# Antibody swaps against a bacterial helix-turn-helix domain protein

Target, a helix-turn-helix domain protein from bacteria: MAGIRAARLDRSPRLQRVLELLSDGRWYSTLDIVIGAGVCAVNSCIAELRANGIPVVCRRVGRERFEYRIGSSDGRA

Starting antibody Fv, numbered sequentially along each chain: VH: QVQLVQSGAEVKKPGASVKVSCKGSGYTLTSESIHWVRQAPGQRLEWIGEINLKSGTTRYNQKFKGRVTLTVDISASTAYMELSSLRSEDTAVYYCARDKGVIVYLDIWGQGTLVTVSS VL: DVVMTQSPLSLPVTPGEPASISCRSSQSLLNGLGIDSLNWYLQKPGQSPQLLIYGGYIRKSGVPDRFSGSGSGTDFTLKISRVEAEDVGVYYCMQALQYPFTFGQGTKVEIK

Structure prediction before any mutation:
């Protein structure tokens, strides 16, 4: 288990929905993730994805407005 | 909604070439690639290559050793696969499929194009 | 090339019963994101392949939850908890780590 406060990615449909949304490498706002992945607690989902080793990066796009994407290396070795 | 629509069936003689088109619609590209996969009758799926729709960068299965050329017309959102020096063993259904980018999986497939090579 | 080996190659099933398909790769499929580059596709009779599972276990949106994937590294399993008539077709595993990308032989699932 990754940690007491993080669900395992392989057993979490909500984390899998967020990962699927982010899979194209585009930037998504908090609202985009709420609507697109059908989740409520976006900050928790991002923290849990990171705890599962997924490199989610964040950028600031305005006052208290943030966007997220999968960063660093792609899945092709 | 993303769709991939391929050109119609082709009948060719050995030694000829075939060019199959794959038109995408309903999306904005970032890291997307189009892959080509074929399936000969009764055989497994076989990966041919990929082309990135934005950069035009290609990667080929060396089994085809210079017989395959992948191109893209970005303004038409259309990818093309040209296979030259056709042989009877090239008879197959040819599919195009979309790779979402960062996490590699083929989530949208074209309907397939039957290419028949016979004398 | 990475060799993908499926078993069984033919799987007759009774509707409502579970089914299990094995896929083994000749080398580890773990990528730089910490995800196995192993995908499962279903090709129903007369249709294009459709994605069921990616990353070894992640169910694509819209795929029924009776489909599940498990395994890691070189050994992977697709399970159907209760086979329905619409599940007939050929199931393929595919590795997407090393060029050229390669598929398993396919497992034909059919109603007995």

All structures here are computer models, and the binding effects are predicted from them rather than measured.

## Heavy-chain threonine 28 to serine and isoleucine 103 to arginine, light-chain serine 61 to histidine

Is this mutant affinity-enhancing, affinity-reducing or affinity-neutral?

Prediction: Affinity-reducing. Neither design docks reliably, and no single swap can be blamed. The starting design remains the current lead.

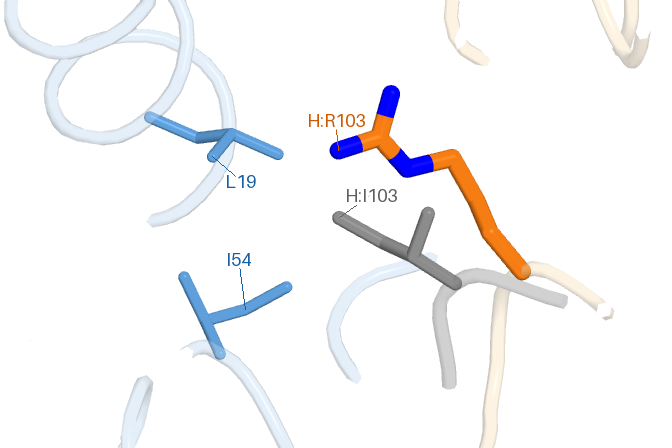
Heavy-chain isoleucine 103 (gray) to arginine (orange), with target Leu19 and Ile54 (blue) and the old binder overlaid on the new pose. In every panel, a dashed line is a polar contact in that particular model; the text goes by what most predictions agree on, which may be fewer bonds.

## Light-chain alanine 96 to glutamine

Any binding benefit from this swap?

Prediction: No benefit, no harm. A longer, polar side chain in CDR-L3 leaves the docking uncertain, and alanine stays.

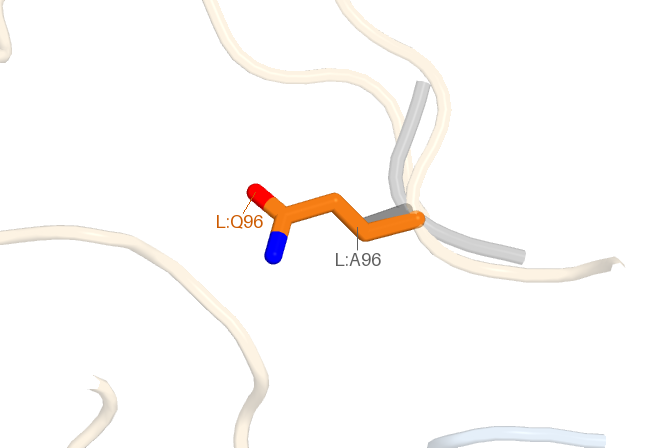
Light-chain alanine 96 to glutamine, with no target residue close enough to draw.

## Light-chain serine 37 to tyrosine

Does tyrosine here compromise recognition of the target?

Prediction: No, recognition is essentially unaffected. CDR-L1 seems to tolerate the ring, though its contacts are unresolved. Serine stays.

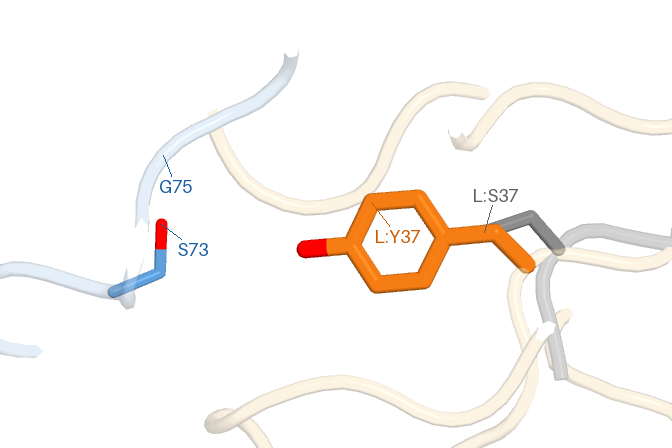
Light-chain serine 37 to tyrosine, with target Ser73 and Gly75.

## Light-chain tyrosine 57 to serine

Does this mutant weaken or strengthen association with the target?

Prediction: Weakens it. Losing the ring may remove useful packing surface from CDR-L2, but no dependable pose confirms that.

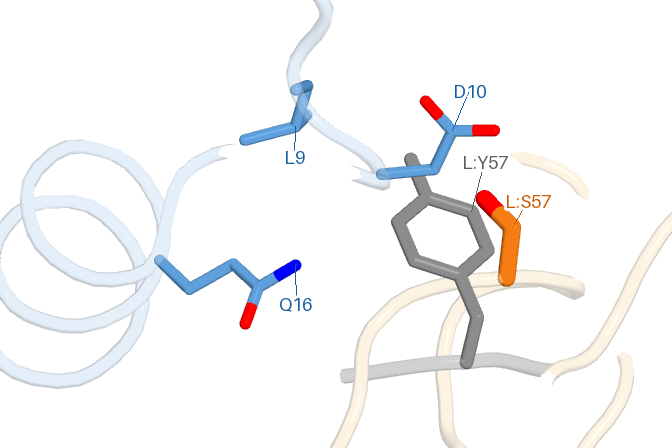
Light-chain tyrosine 57 to serine, with target Leu9, Asp10 and Gln16.

## Heavy-chain serine 31 to tyrosine

Does this swap weaken the interaction?

Prediction: No, it is essentially unaffected. Extra aromatic bulk in CDR-H1 does not settle the binder's placement and is not kept.

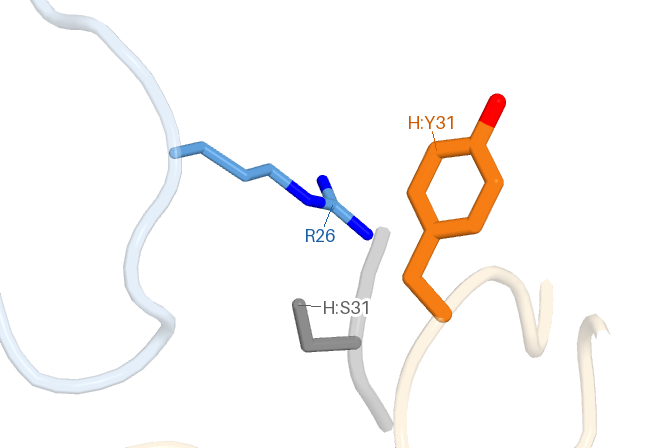
Heavy-chain serine 31 to tyrosine, with target Arg26 and the old binder overlaid on the new pose.

## Light-chain tyrosine 57 to lysine

Should this mutant bind worse than the current lead?

Prediction: Yes, worse. Contacts remain uncertain, but long, charged lysine and small serine both fall short, suggesting that tyrosine's ring matters.

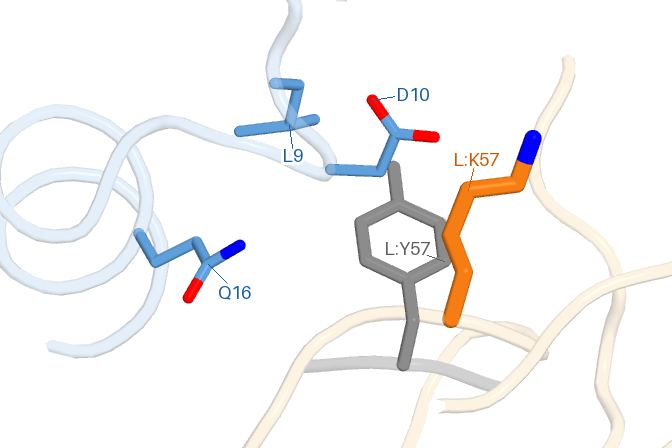
Light-chain tyrosine 57 to lysine, with target Leu9, Asp10 and Gln16.

## Light-chain arginine 59 to phenylalanine

Does this swap enhance affinity, reduce it or leave it alone?

Prediction: Reduces it. CDR-L2 trades a positive charge for a hydrophobic ring. Without a trustworthy pose, the cause stays open.

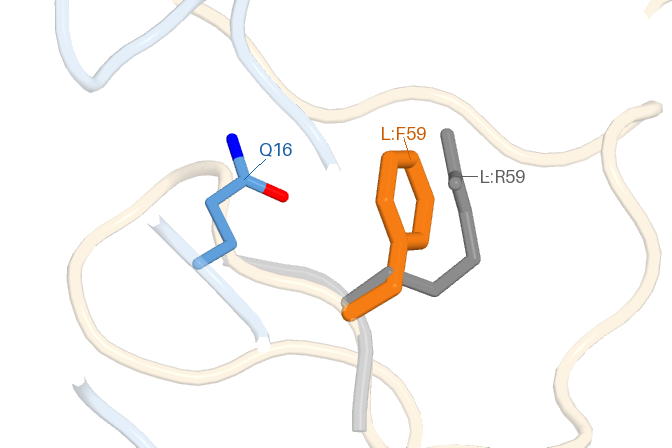
Light-chain arginine 59 to phenylalanine, with target Gln16.

## Heavy-chain isoleucine 103 to proline

Any binding benefit from proline here?

Prediction: None, it is a liability. Proline restricts the backbone and lacks an amide hydrogen to donate. Either could hurt CDR-H3, though the contacts are unresolved.

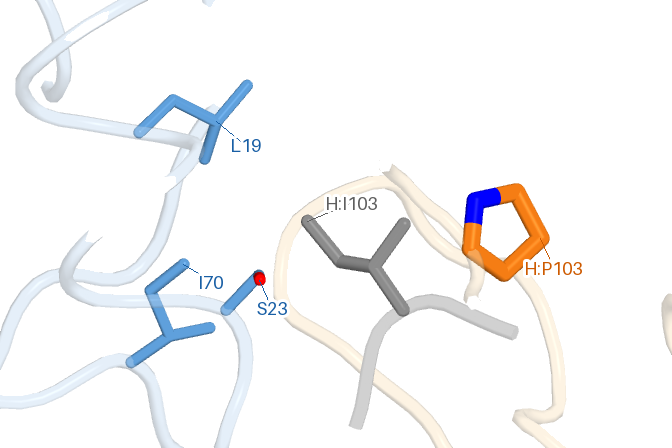
Heavy-chain isoleucine 103 to proline, with target Leu19, Ser23 and Ile70.

## Light-chain leucine 33 to tyrosine

Does this swap compromise recognition?

Prediction: Yes, recognition is compromised. This CDR-L1 position may prefer a smaller aliphatic side chain, but the docking is too uncertain to tell.

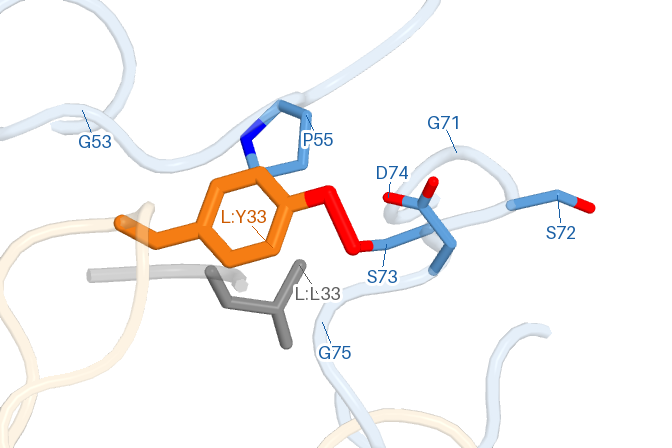
Light-chain leucine 33 to tyrosine, with target residues including Gly53, Pro55 and Ser73.

## Light-chain leucine 33 to lysine

Does lysine here weaken or strengthen the association?

Prediction: Weakens it. No reliable contacts emerge. Lysine and tyrosine both add polar groups, so leucine's purely hydrophobic character may be what counts.

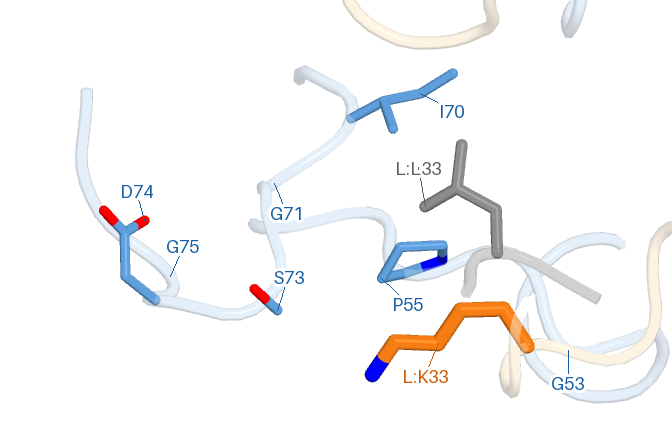
Light-chain leucine 33 to lysine, with target residues including Pro55, Ile70 and Asp74.

## Heavy-chain leucine 29 to tryptophan

Does this swap weaken the interaction?

Prediction: No, it is essentially unchanged. The much larger side chain in CDR-H1 leaves the pose unsettled, and leucine stays.

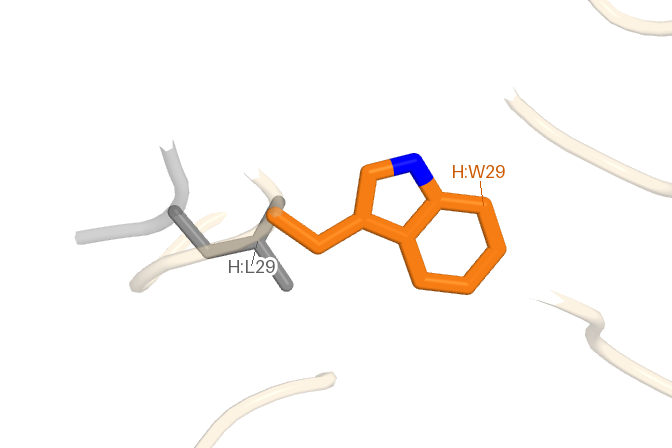
Heavy-chain leucine 29 to tryptophan, with the old binder overlaid on the new pose and no target residue nearby.

## Heavy-chain leucine 29 to aspartate and threonine 30 to tyrosine, light-chain glutamine 98 to tryptophan

Should this mutant bind worse than the current lead?

Prediction: No, about the same. CDR-H1 gains a charge and a ring, and CDR-L3 gains aromatic bulk, yet docking stays uncertain. Opposing effects could cancel, and none of the swaps is kept.

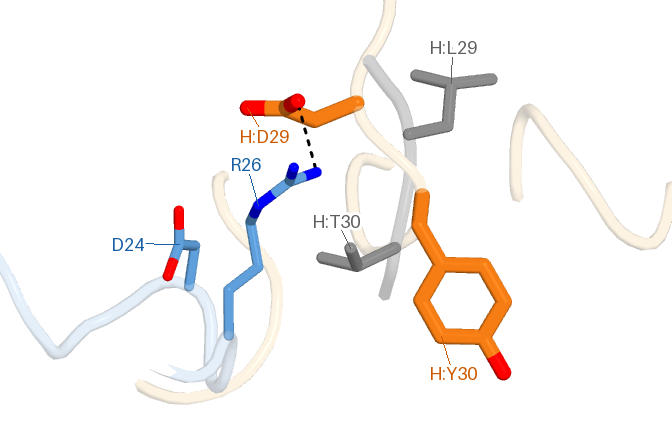
Heavy-chain leucine 29 to aspartate and threonine 30 to tyrosine, with target Asp24 and Arg26.

## Heavy-chain serine 33 to leucine

Is this swap affinity-enhancing, affinity-reducing or affinity-neutral?

Prediction: Affinity-neutral. Making this CDR-H1 residue hydrophobic yields no dependable pose. The starting design is still the current lead.

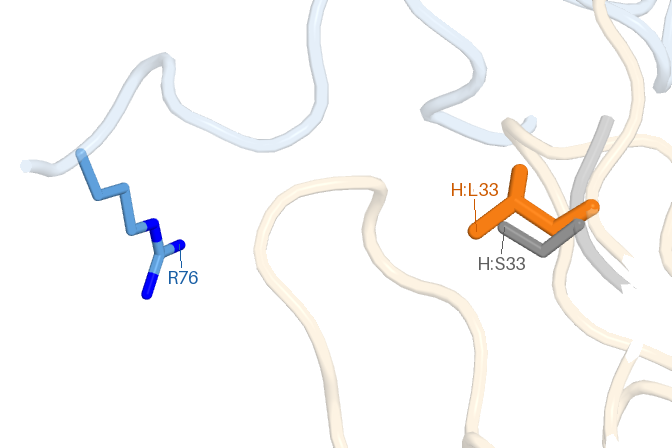
Heavy-chain serine 33 to leucine, with target Arg76.

## Heavy-chain histidine 35 to asparagine

Any binding benefit from this swap?

Prediction: Yes, a large one, and this mutant becomes the current lead. The previously uncertain docking now resolves, yet heavy-chain Asn35 in CDR-H1 makes no consistent contact with the target. Its effect is presumably indirect: the smaller polar side chain may let neighbouring loops adopt a better-fitting shape.

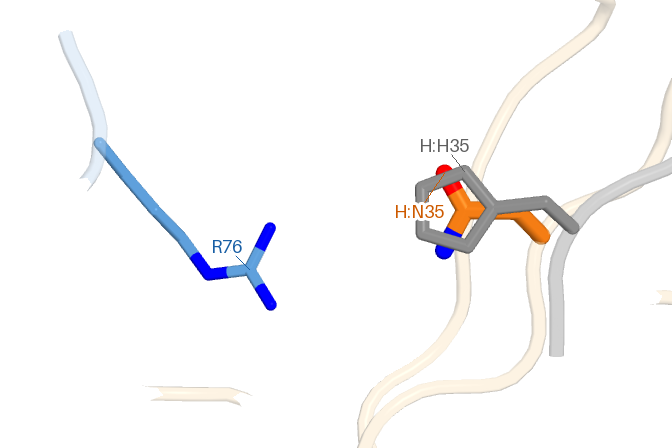
Heavy-chain histidine 35 to asparagine, with target Arg76.

## Heavy-chain serine 31 to histidine, lysine 100 to arginine and glycine 101 to arginine

Do these swaps compromise recognition?

Prediction: No, recognition improves, and all three join the current lead. In CDR-H3, heavy-chain Lys100 simply rests against target Ser23. Arginine keeps that contact, hydrogen-bonds to the backbone of target Glu20 and Leu21, and lies against target Asp24, forming a salt bridge. Its broad guanidinium group suits such a cluster of oxygen atoms.

Heavy-chain Arg101 loses glycine's backbone hydrogen bond to target Arg76 and only grazes that residue and target Ser23. In CDR-H1, heavy-chain His31 packs against target Arg26, where serine has no lasting contact, and heavy-chain Thr28 now meets the same arginine. Heavy-chain Tyr105 also gains a hydrogen bond to the backbone of target Glu20. The new polar network plausibly helps, but no swap can be credited separately.

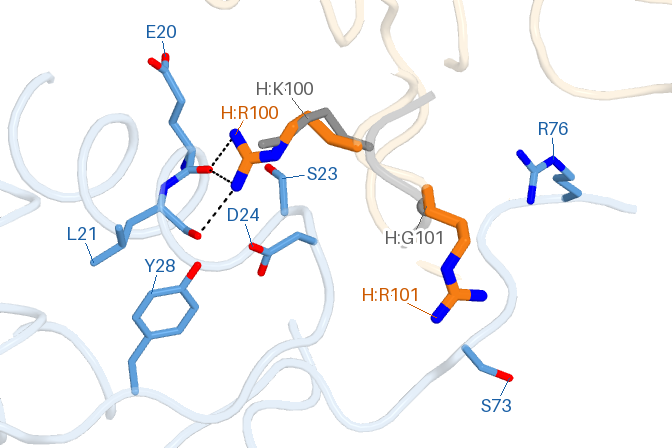
Heavy-chain lysine 100 to arginine and glycine 101 to arginine, with target residues including Glu20, Leu21, Ser23, Asp24 and Arg76.

## Light-chain isoleucine 35 to leucine

Does this mutant weaken or strengthen the association?

Prediction: Strengthens it, and the swap is carried forward. Isoleucine in CDR-L1 sits against target Ile54, whereas leucine only brushes target Leu9 and Leu19. Elsewhere, heavy-chain Val104 loses its packing against target Arg76, heavy-chain Tyr105 its bond to the target Glu20 backbone, and light-chain Leu97 its backbone bond with target Ala77. These losses do not explain the gain. Leucine's different branching may simply ease the loop's fit.

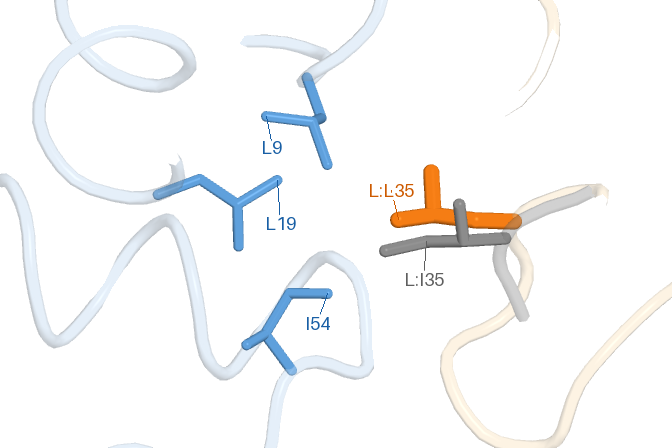
Light-chain isoleucine 35 to leucine, with target Leu9, Leu19 and Ile54.

## Light-chain serine 61 to threonine

Does this swap weaken the interaction?

Prediction: No, it is essentially unaffected. Either residue in CDR-L2 hydrogen-bonds to target Glu20 through both backbone and side chain, so the extra methyl group seems to add little. Heavy-chain Val104 regains its packing against target Arg76 without evident benefit. Serine stays.

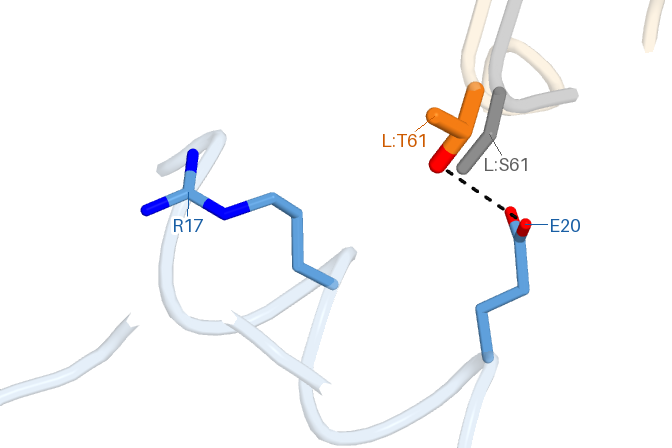
Light-chain serine 61 to threonine, with target Arg17 and Glu20.

## Heavy-chain valine 104 to aspartate

Should this mutant bind worse than the current lead?

Prediction: Yes, worse, so valine stays. Valine in CDR-H3 only skims target Arg76, while aspartate forms a salt bridge with it. The cost of stripping water from the carboxylate may outweigh that attraction.

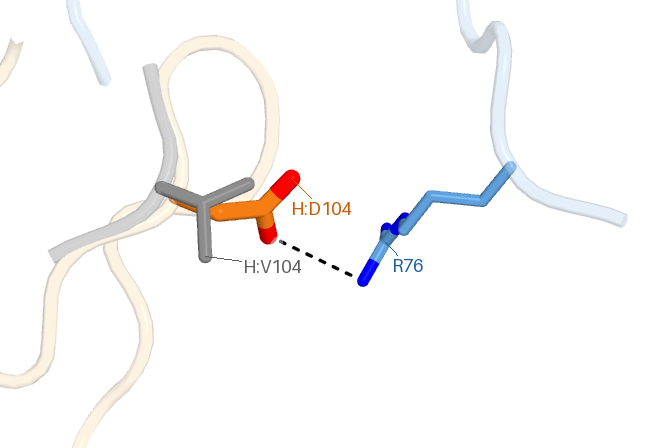
Heavy-chain valine 104 to aspartate, with target Arg76.

## What does this target want from a binder?

The best design carries heavy-chain His31, Asn35, Arg100 and Arg101 with light-chain Leu35. It is predicted to bind far better than the start, though its interface is modelled with only moderate confidence.

Final sequence: VH: QVQLVQSGAEVKKPGASVKVSCKGSGYTLTHESINWVRQAPGQRLEWIGEINLKSGTTRYNQKFKGRVTLTVDISASTAYMELSSLRSEDTAVYYCARDRRVIVYLDIWGQGTLVTVSS VL: DVVMTQSPLSLPVTPGEPASISCRSSQSLLNGLGLDSLNWYLQKPGQSPQLLIYGGYIRKSGVPDRFSGSGSGTDFTLKISRVEAEDVGVYYCMQALQYPFTFGQGTKVEIK

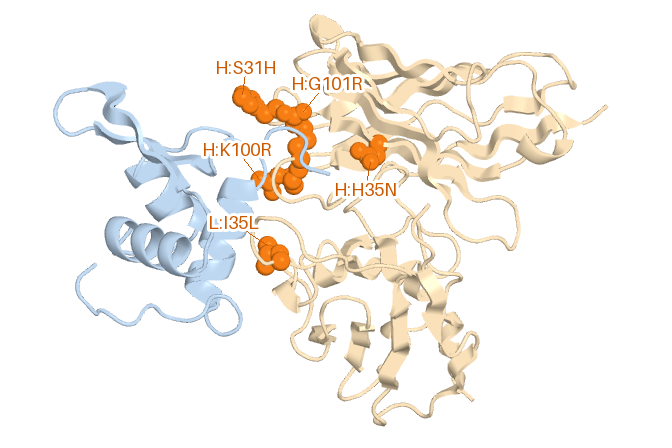
The whole final complex, with the target pale blue, the binder pale orange and side chains that differ from the start as orange spheres.

The predictions favor positive charges and hydrogen-bond donors around target Glu20 and Asp24. Heavy-chain Arg100 pairs with target Asp24, while light-chain Lys60 forms a salt bridge with target Glu20, supported by hydrogen bonds from light-chain Tyr54 and Ser61. Heavy-chain Thr28 and His31 lie against target Arg26.

They also favor aliphatic side chains and available backbone groups in CDR-H3. Heavy-chain Val102 and Ile103 bond backbone to backbone with target Ser23 and pack against target Ile70, which may explain proline's poor showing. Heavy-chain Tyr105 also hydrogen-bonds to target Ser23. Light-chain Leu33, against target Pro55, appears best kept aliphatic, and light-chain Tyr57, against target Asp10, aromatic. Heavy-chain Asn35 and light-chain Leu35 are favored despite little direct contact.

The predictions argue against proline at heavy-chain 103, aspartate at heavy-chain 104 despite its salt bridge, tyrosine or lysine at light-chain 33, serine or lysine at light-chain 57, and phenylalanine at light-chain 59.